Researcher: A helical methionine sits amid the site on our target, the Trm112p-like protein from Mesangiospermae, and several nanobody side chains gather around it.

The target is: MRLFTHNMLSSNIKGVSNGFPLRIEVEQVLEKQVDFNPDFVKNLFPKLEWKALVDGARTLGYAELPEEADSSMLESEEFLRKVHHALLELHLEEGALTCPETGRKFPVTKGIPNMLLHEDEV

The starting nanobody is: QVQLQESGGGLVQPGGSLRLSCAASGDFSNIYVAGWYRQAPGHQRELVAVKINAGSEKYTESVKGRFTISRDNARKMVYLQMNSLKPEDTAVYYCNALILKYIGGEEYFFDYWGQGTQVTVSS

The two are predicted to dock like this:
Amino acid sequence: MRLFTHNMLSSNIKGVSNGFPLRIEVEQVLEKQVDFNPDFVKNLFPKLEWKALVDGARTLGYAELPEEADSSMLESEEFLRKVHHALLELHLEEGALTCPETGRKFPVTKGIPNMLLHEDEV
Amino acid sequence: QVQLQESGGGLVQPGGSLRLSCAASGDFSNIYVAGWYRQAPGHQRELVAVKINAGSEKYTESVKGRFTISRDNARKMVYLQMNSLKPEDTAVYYCNALILKYIGGEEYFFDYWGQGTQVTVSS
């Protein structure tokens, strides 16, 4: 699972009001190179939950993102490369995502989060 | 092919309301991020509202409390409820969707745009 996907996922358990961000539990992280596309990163930036990305990146072992960011920083290639790396090149290969409200765990196996909910949990 | 089609634009008086609709069609199952952008003549396209699948919503400051983004995943529809409309809301409004596909066990994200719908708020 990449942090791009993590930034969009929440807990959909019935009665949960604060199911985002999911807490990351790490068993294995992989780095995989992705060709740099600055326009993709620029267009994605307004759709990001920035704090969740920073915290997720630190959990996966990447601490170079600034705590705060705004659109003026999109002029920096250095900043865009850091965002690209955090979003697309860090993979949670094995671990879990945990609902911050209920503590329900969703396994991540071979990089794919299991977000299946039982019928009575939605 | 994936297509987005906006509807519900038109001419409205100041203080009025409109509901924009965006129909998604094609070979995708889920919209992960939905958004509305707008562009006035001579201006850059700006974000109006975005809804992440997690239920997080973001609004540009000028529309907070007046506009509401929503979605119907079963019908593959995205909506923008626009209340208390002002002349400065006059623009072409574009639907945007980010769609996740798994291909060969890898995740791919596709960014799609509609053709736009005109909203005109005139005194």
């Amino acid at each position: 699972m990449r942090l791009f996907t993590h930034n969009m996922l929440s807990s959909n358990i019935k009665g949960v009001s604060n199911g985002f961000p999911l807490r990351i539990e790490v068993e294995q992280v992989l780095e995989k190179q992705v060709d740099f596309n600055p326009d993709f990163v620029k267009n994605l930036f307004p759709k990001l939950e920035w704090k969740a990305l920073v915290d997720g990146a630190r959990t996966l072992g990447y601490a170079e993102l600034p705590e705060e960011a705004d659109s003026s920083m999109l002029e920096s290639e250095e900043f865009l490369r850091k965002v690209h790396h955090a979003l697309l090149e860090l993979h949670l290969e094995e671990g879990a995502l945990t609902c911050p409200e209920t503590g329900r765990k969703f396994p991540v196996t071979k990089g794919i989060p299991n977000m299946l909910l039982h019928e009575d949990e939605v | 092919q994936v297509q987005l089609q906006e509807s519900g634009g038109g001419l409205v008086q100041p203080g009025g309301s409109l509901r924009l609709s965006c129909a998604a069609s094609g070979d995708f199952s889920n919209i992960y991020v939905a958004g509305w952008y707008r562009q006035a003549p001579g201006h850059q396209r700006e974000l109006v509202a975005v809804k992440i699948n997690a239920g997080s919503e973001k609004y540009t400051e000028s529309v907070k409390g007046r506009f509401t983004i929503s979605r119907d995943n079963a019908r593959k529809m995205v909506y923008l409820q626009m209340n208390s409309l002002k002349p400065e809301d006059t623009a072409v409004y574009y639907c945007n969707a980010l769609i996740l596909k798994y291909i060969g066990g890898e995740e791919y994200f596709f960014d799609y745009w509609g053709q736009g719908t005109q909203v005109t708020v005139s005194s």

Modeller: That is the target's M8, touched by binder Y32, V33, I52 and L98, with numbering sequential along each chain. All the structures and binding outcomes here are computed estimates, and none has been measured.

Researcher: Does I52D with K58D, both in CDR2, reduce the binder's affinity?

Modeller: Yes, predicted affinity drops. I52 lay against target M8 and E49, and K58 hydrogen-bonded to the backbone of target L48. The variant has no reliable placement. Added negative charge near E49 may be unwelcome, but neither substitution can be singled out.

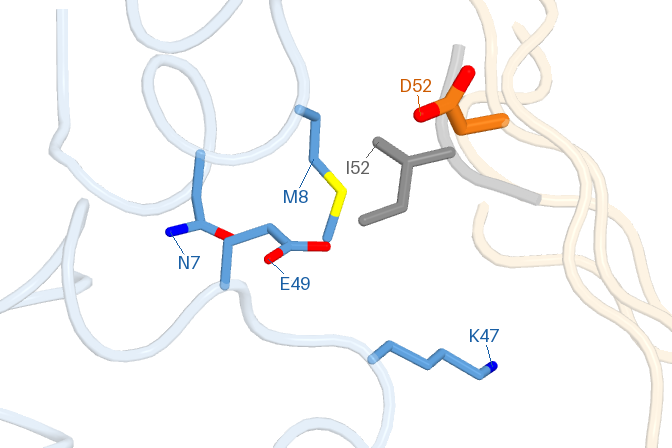
Binder I52D near target M8, K47 and E49, with the old side chain gray, the new one orange and the target's residues blue. In every panel, a dashed line is a polar contact in that particular model; the text counts only contacts that most of the models share.

Researcher: How do you rate N96Y, in CDR3?

Modeller: Harmful, by prediction. N96 hydrogen-bonded to target K47, and with tyrosine the binder cannot be placed with confidence. The ring may be a poor stand-in for a compact amide.

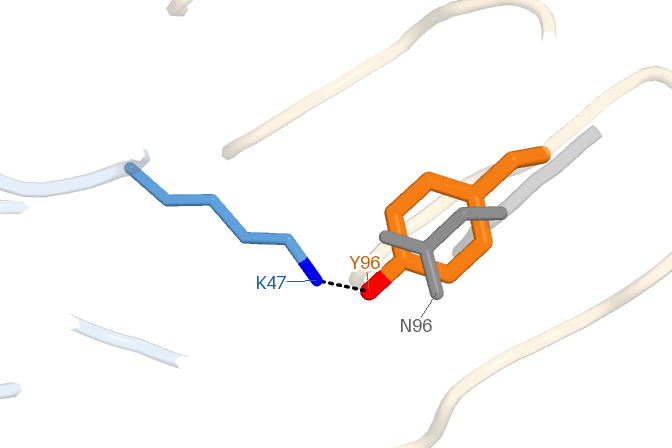
N96Y beside target K47.

Researcher: Will the target be bound less tightly after N96V?

Modeller: Yes, less tightly in the model, and again the docking is uncertain. Valine is compact but cannot accept a hydrogen bond from target K47. Together, the two variants suggest this spot needs a side chain both small and polar.

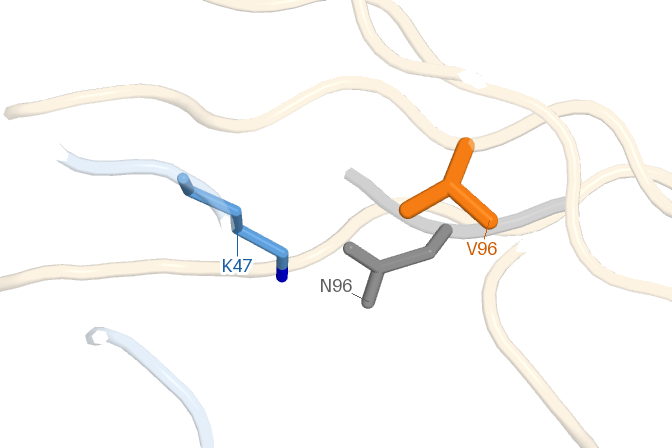
N96V beside target K47.

Researcher: Does F109L, in CDR3, reduce affinity?

Modeller: No, computed affinity rises. Phenylalanine rested on target F4 and T5, whereas leucine reaches F4, M8, F40 and L44, a greasy patch that plausibly suits it. Binder N53 also gains hydrogen bonds to target M8 and S10. This variant becomes the working design.

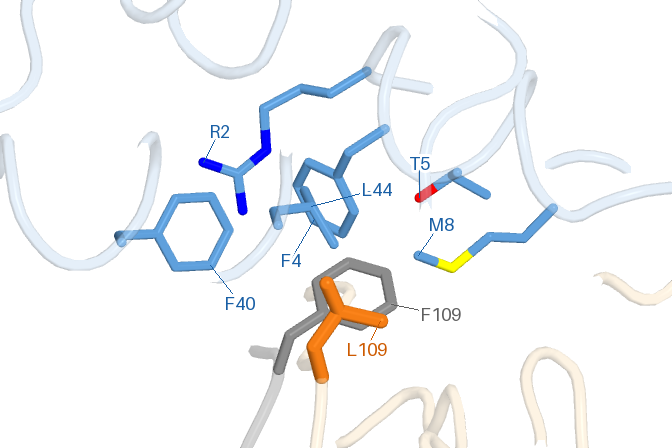
F109L among target F4, T5, M8, F40 and L44.

Researcher: Rate I52Y in CDR2 with E107H in CDR3.

Modeller: Very harmful, the prediction says, and no dependable complex emerges. I52 touched target K47 and E49, while E107 formed a salt bridge with target R2 and hydrogen bonds to its backbone and to T5. Losing that charge or crowding position 52 could be responsible.

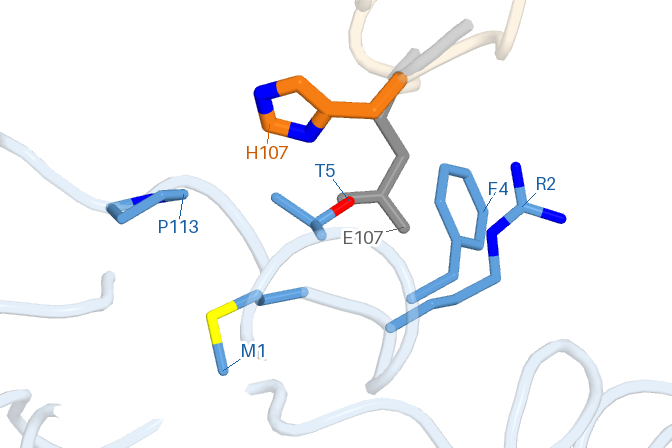
E107H near target M1, R2, F4 and T5.

Researcher: Will binding be looser after A54W with G55Y, in CDR2?

Modeller: No, it is predicted to be much tighter. G55 had no lasting contact, but tyrosine lies along the target loop at S10, S11 and V16 through F20, hydrogen-bonding to the backbone of S11 and V16. W54 gives up alanine's contact with F20 and only grazes S10 and N12. The contacts point to Y55, though the substitutions came together. Both join the working design.

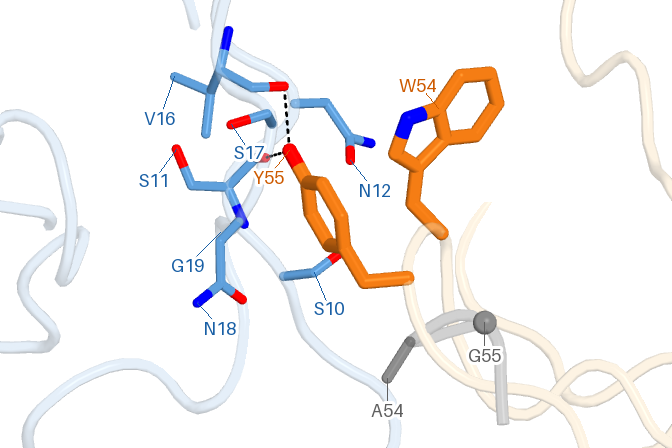
G55Y and A54W along target S10 to N12 and V16 to G19.

Researcher: Does K58W reduce affinity?

Modeller: Yes, sharply, in the model. Lysine's hydrogen bond to the backbone of target L48 disappears, and tryptophan finds no lasting contact. A long, flexible donor seems to suit that backbone better than a rigid ring.

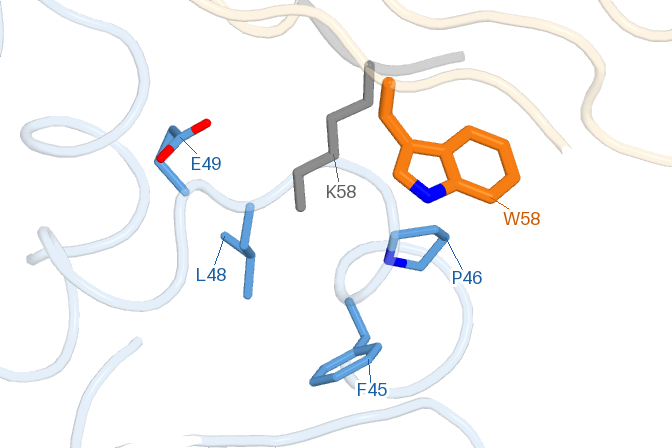
K58W near target P46, L48 and E49.

Researcher: How would you rate I52T, N53P and L109W together?

Modeller: Strongly harmful, as computed, and the binder shifts position. T52 trades target K47, L48 and E49 for M8. Proline cannot keep N53's hydrogen bond, by now to the backbone of target N7. W109 gains a hydrogen bond to target T5 but leaves F40. Any of these might contribute.

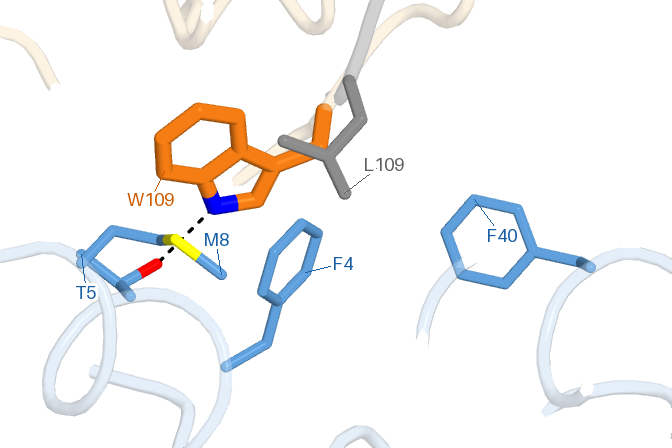
L109W among target F4, T5, M8 and F40.

Researcher: Will the target be held less tightly after S56D in CDR2 with L98I in CDR3?

Modeller: Yes, far less tightly, by prediction. S56 hydrogen-bonded to target E49, and aspartate puts a negative charge beside that glutamate instead. I98 sits closer against target M8 and K47 than leucine did. Repulsion is the likelier cause, though it is not isolated.

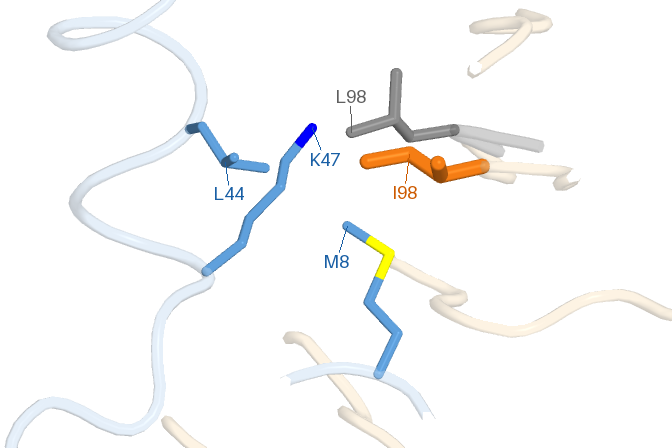
L98I near target M8, L44 and K47.

Researcher: Does the reversal L109F reduce affinity?

Modeller: No, modelled affinity is about steady. Phenylalanine keeps target F4 and M8 and loses F40, while binder L98 picks up F4. Leucine's earlier advantage apparently depends on the rest of the binder. The working design keeps L109.

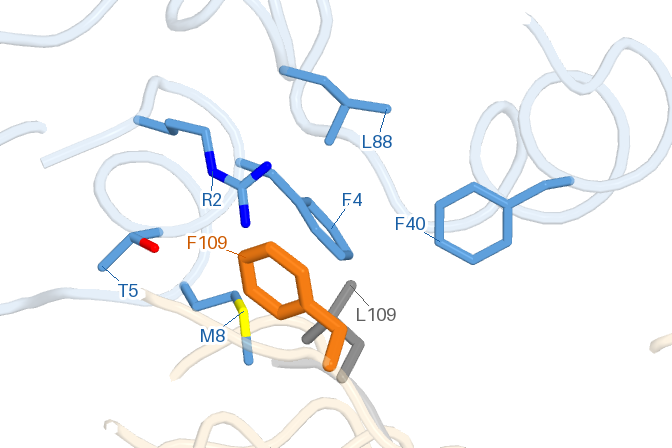
L109F near target F4, M8 and F40.

Researcher: Rate Y32M in CDR1 with D111Y in CDR3.

Modeller: Very harmful, according to the prediction. M32 settles on target M8 and L9, where tyrosine only brushed M8, but binder I31 loses both. Y111 skims target L44 and K47, and removes a negative charge near that lysine. The contacts do not clearly explain so large a drop.

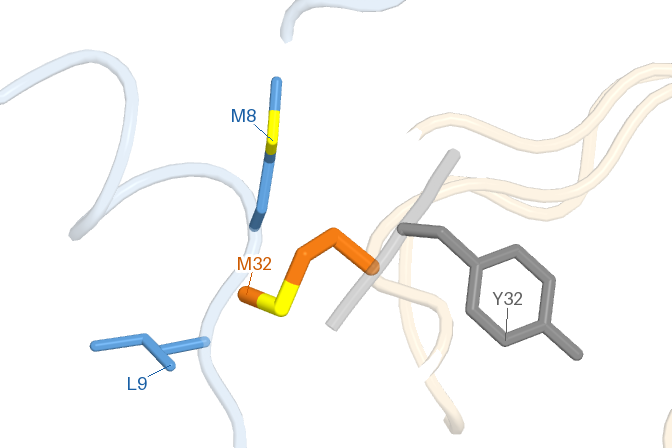
Y32M beside target M8 and L9.

Researcher: Will binding be looser after W54Y?

Modeller: No, it is expected to be about equally tight. Tyrosine rests on target N12, which tryptophan only grazed along with S10. This peripheral position seems to accept either ring, and W54 stays.

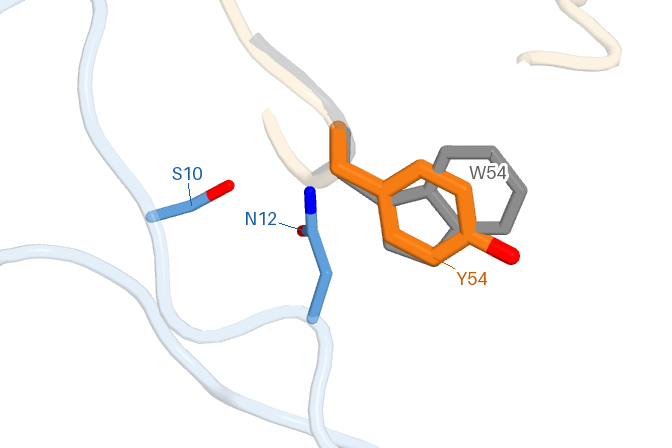
W54Y beside target S10 and N12.

Researcher: Do I31L and V33D in CDR1, with L109R, reduce affinity?

Modeller: Yes, predicted affinity falls steeply. L31 keeps target L9 but loses M8. D33 gains a salt bridge with target K47, yet binder N96 loses its hydrogen bond to that lysine. R109 leaves M8 and brings a charge against target F4 and F40. Charges on this greasy surface may cost more than the salt bridge returns.

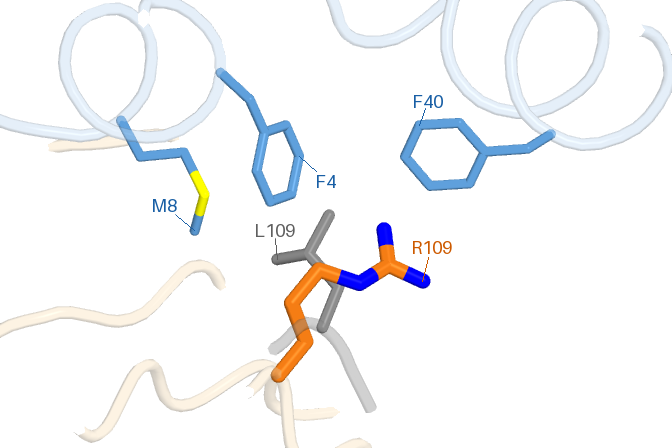
L109R near target F4, M8 and F40.

Researcher: What is your rating of Y55F with L100M and E107F in CDR3?

Modeller: Severely harmful in the model, with no trustworthy docking. F55 lacks the hydroxyl available for bonding to the target's loop backbone, F107 cannot form a salt bridge with target R2, and M100 replaces a leucine that touched target T5. Either polar loss could matter.

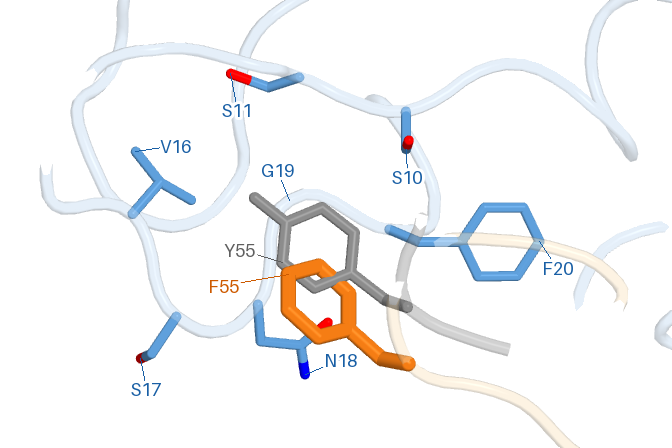
Y55F along target S10, S11 and V16 to F20.

Researcher: Will the target be bound less tightly after N53T, W54F and L98I?

Modeller: Yes, much less tightly, as computed. T53 keeps target F20 but loses asparagine's contacts with M8 and S10 and its hydrogen bond to the N7 backbone. F54 touches target N12, and I98 meets M8 and K47. Since position 54 tolerated another ring, I suspect N53T, without proof.

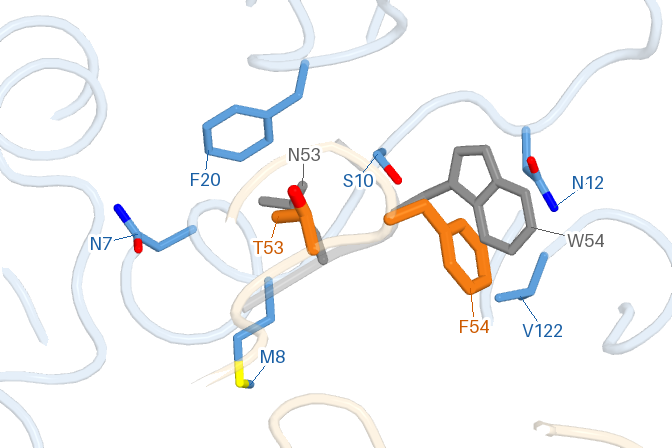
N53T and W54F near target N7, M8, S10, N12 and F20.

Researcher: Do I31T, L98I and L109F together reduce affinity?

Modeller: No, predicted affinity increases. T31 keeps target M8 and releases L9. I98 moves onto target F4, and F109 spans R2, F4, M8 and L88, giving up F40. Binder V33 turns from target K47 to F4, and framework Y37 hydrogen-bonds to K47. L109F alone was neutral, so the gain presumably needs one or both companions, perhaps through closer packing around F4. All three are kept.

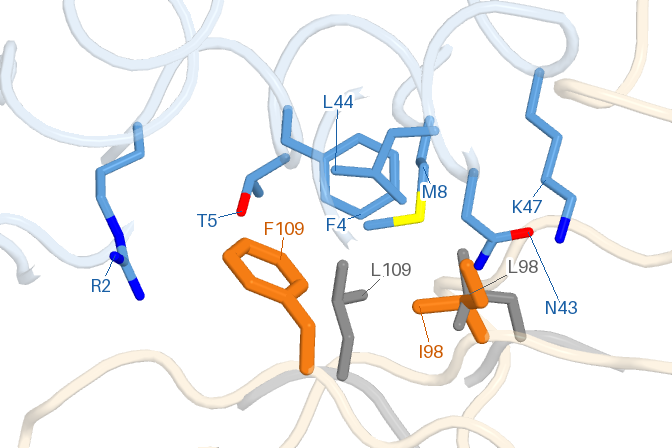
L109F and L98I near target R2, F4, M8 and K47.

Researcher: Which design is best overall?

Modeller: That last one, with a confidently modelled interface and far better predicted binding than the start. It carries I31T, A54W, G55Y and L98I, with phenylalanine restored at 109.

Its sequence is: QVQLQESGGGLVQPGGSLRLSCAASGDFSNTYVAGWYRQAPGHQRELVAVKINWYSEKYTESVKGRFTISRDNARKMVYLQMNSLKPEDTAVYYCNAIILKYIGGEEYFFDYWGQGTQVTVSS

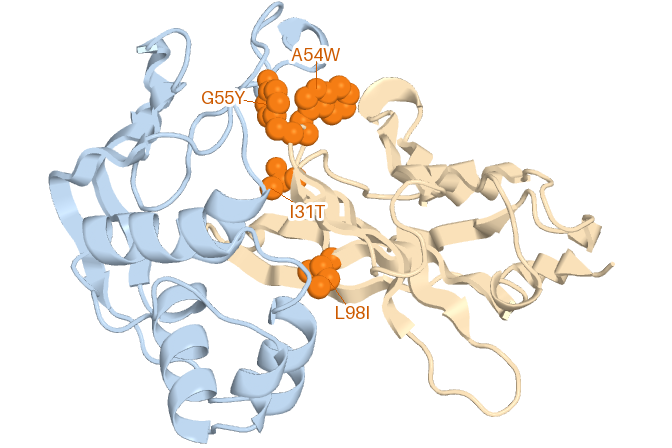
The whole final complex, with the target pale blue, the binder pale orange and side chains that differ from the start as orange spheres.

Researcher: So what does this target want from a binder?

Modeller: The predictions favor hydrophobic side chains at binder positions 33, 98 and 109 over target F4 and M8, with leucine or phenylalanine at 109 depending on context. They favor tyrosine at 55 along the target's S10 to F20 loop, beside tryptophan or tyrosine at 54, and isoleucine at 52 against target K47 to E49.

Around these, they favor matched polar partners: binder N96 for target K47, K58 for the L48 backbone, N53 for the N7 backbone, S56 for E49 and E107 for R2. Substitutions made alone support N96 and K58, while the others rest on combined variants. The predictions argue against acids near target E49, charges on the greasy patch, and trading those hydrogen-bonding side chains for bulky rings or nonpolar groups.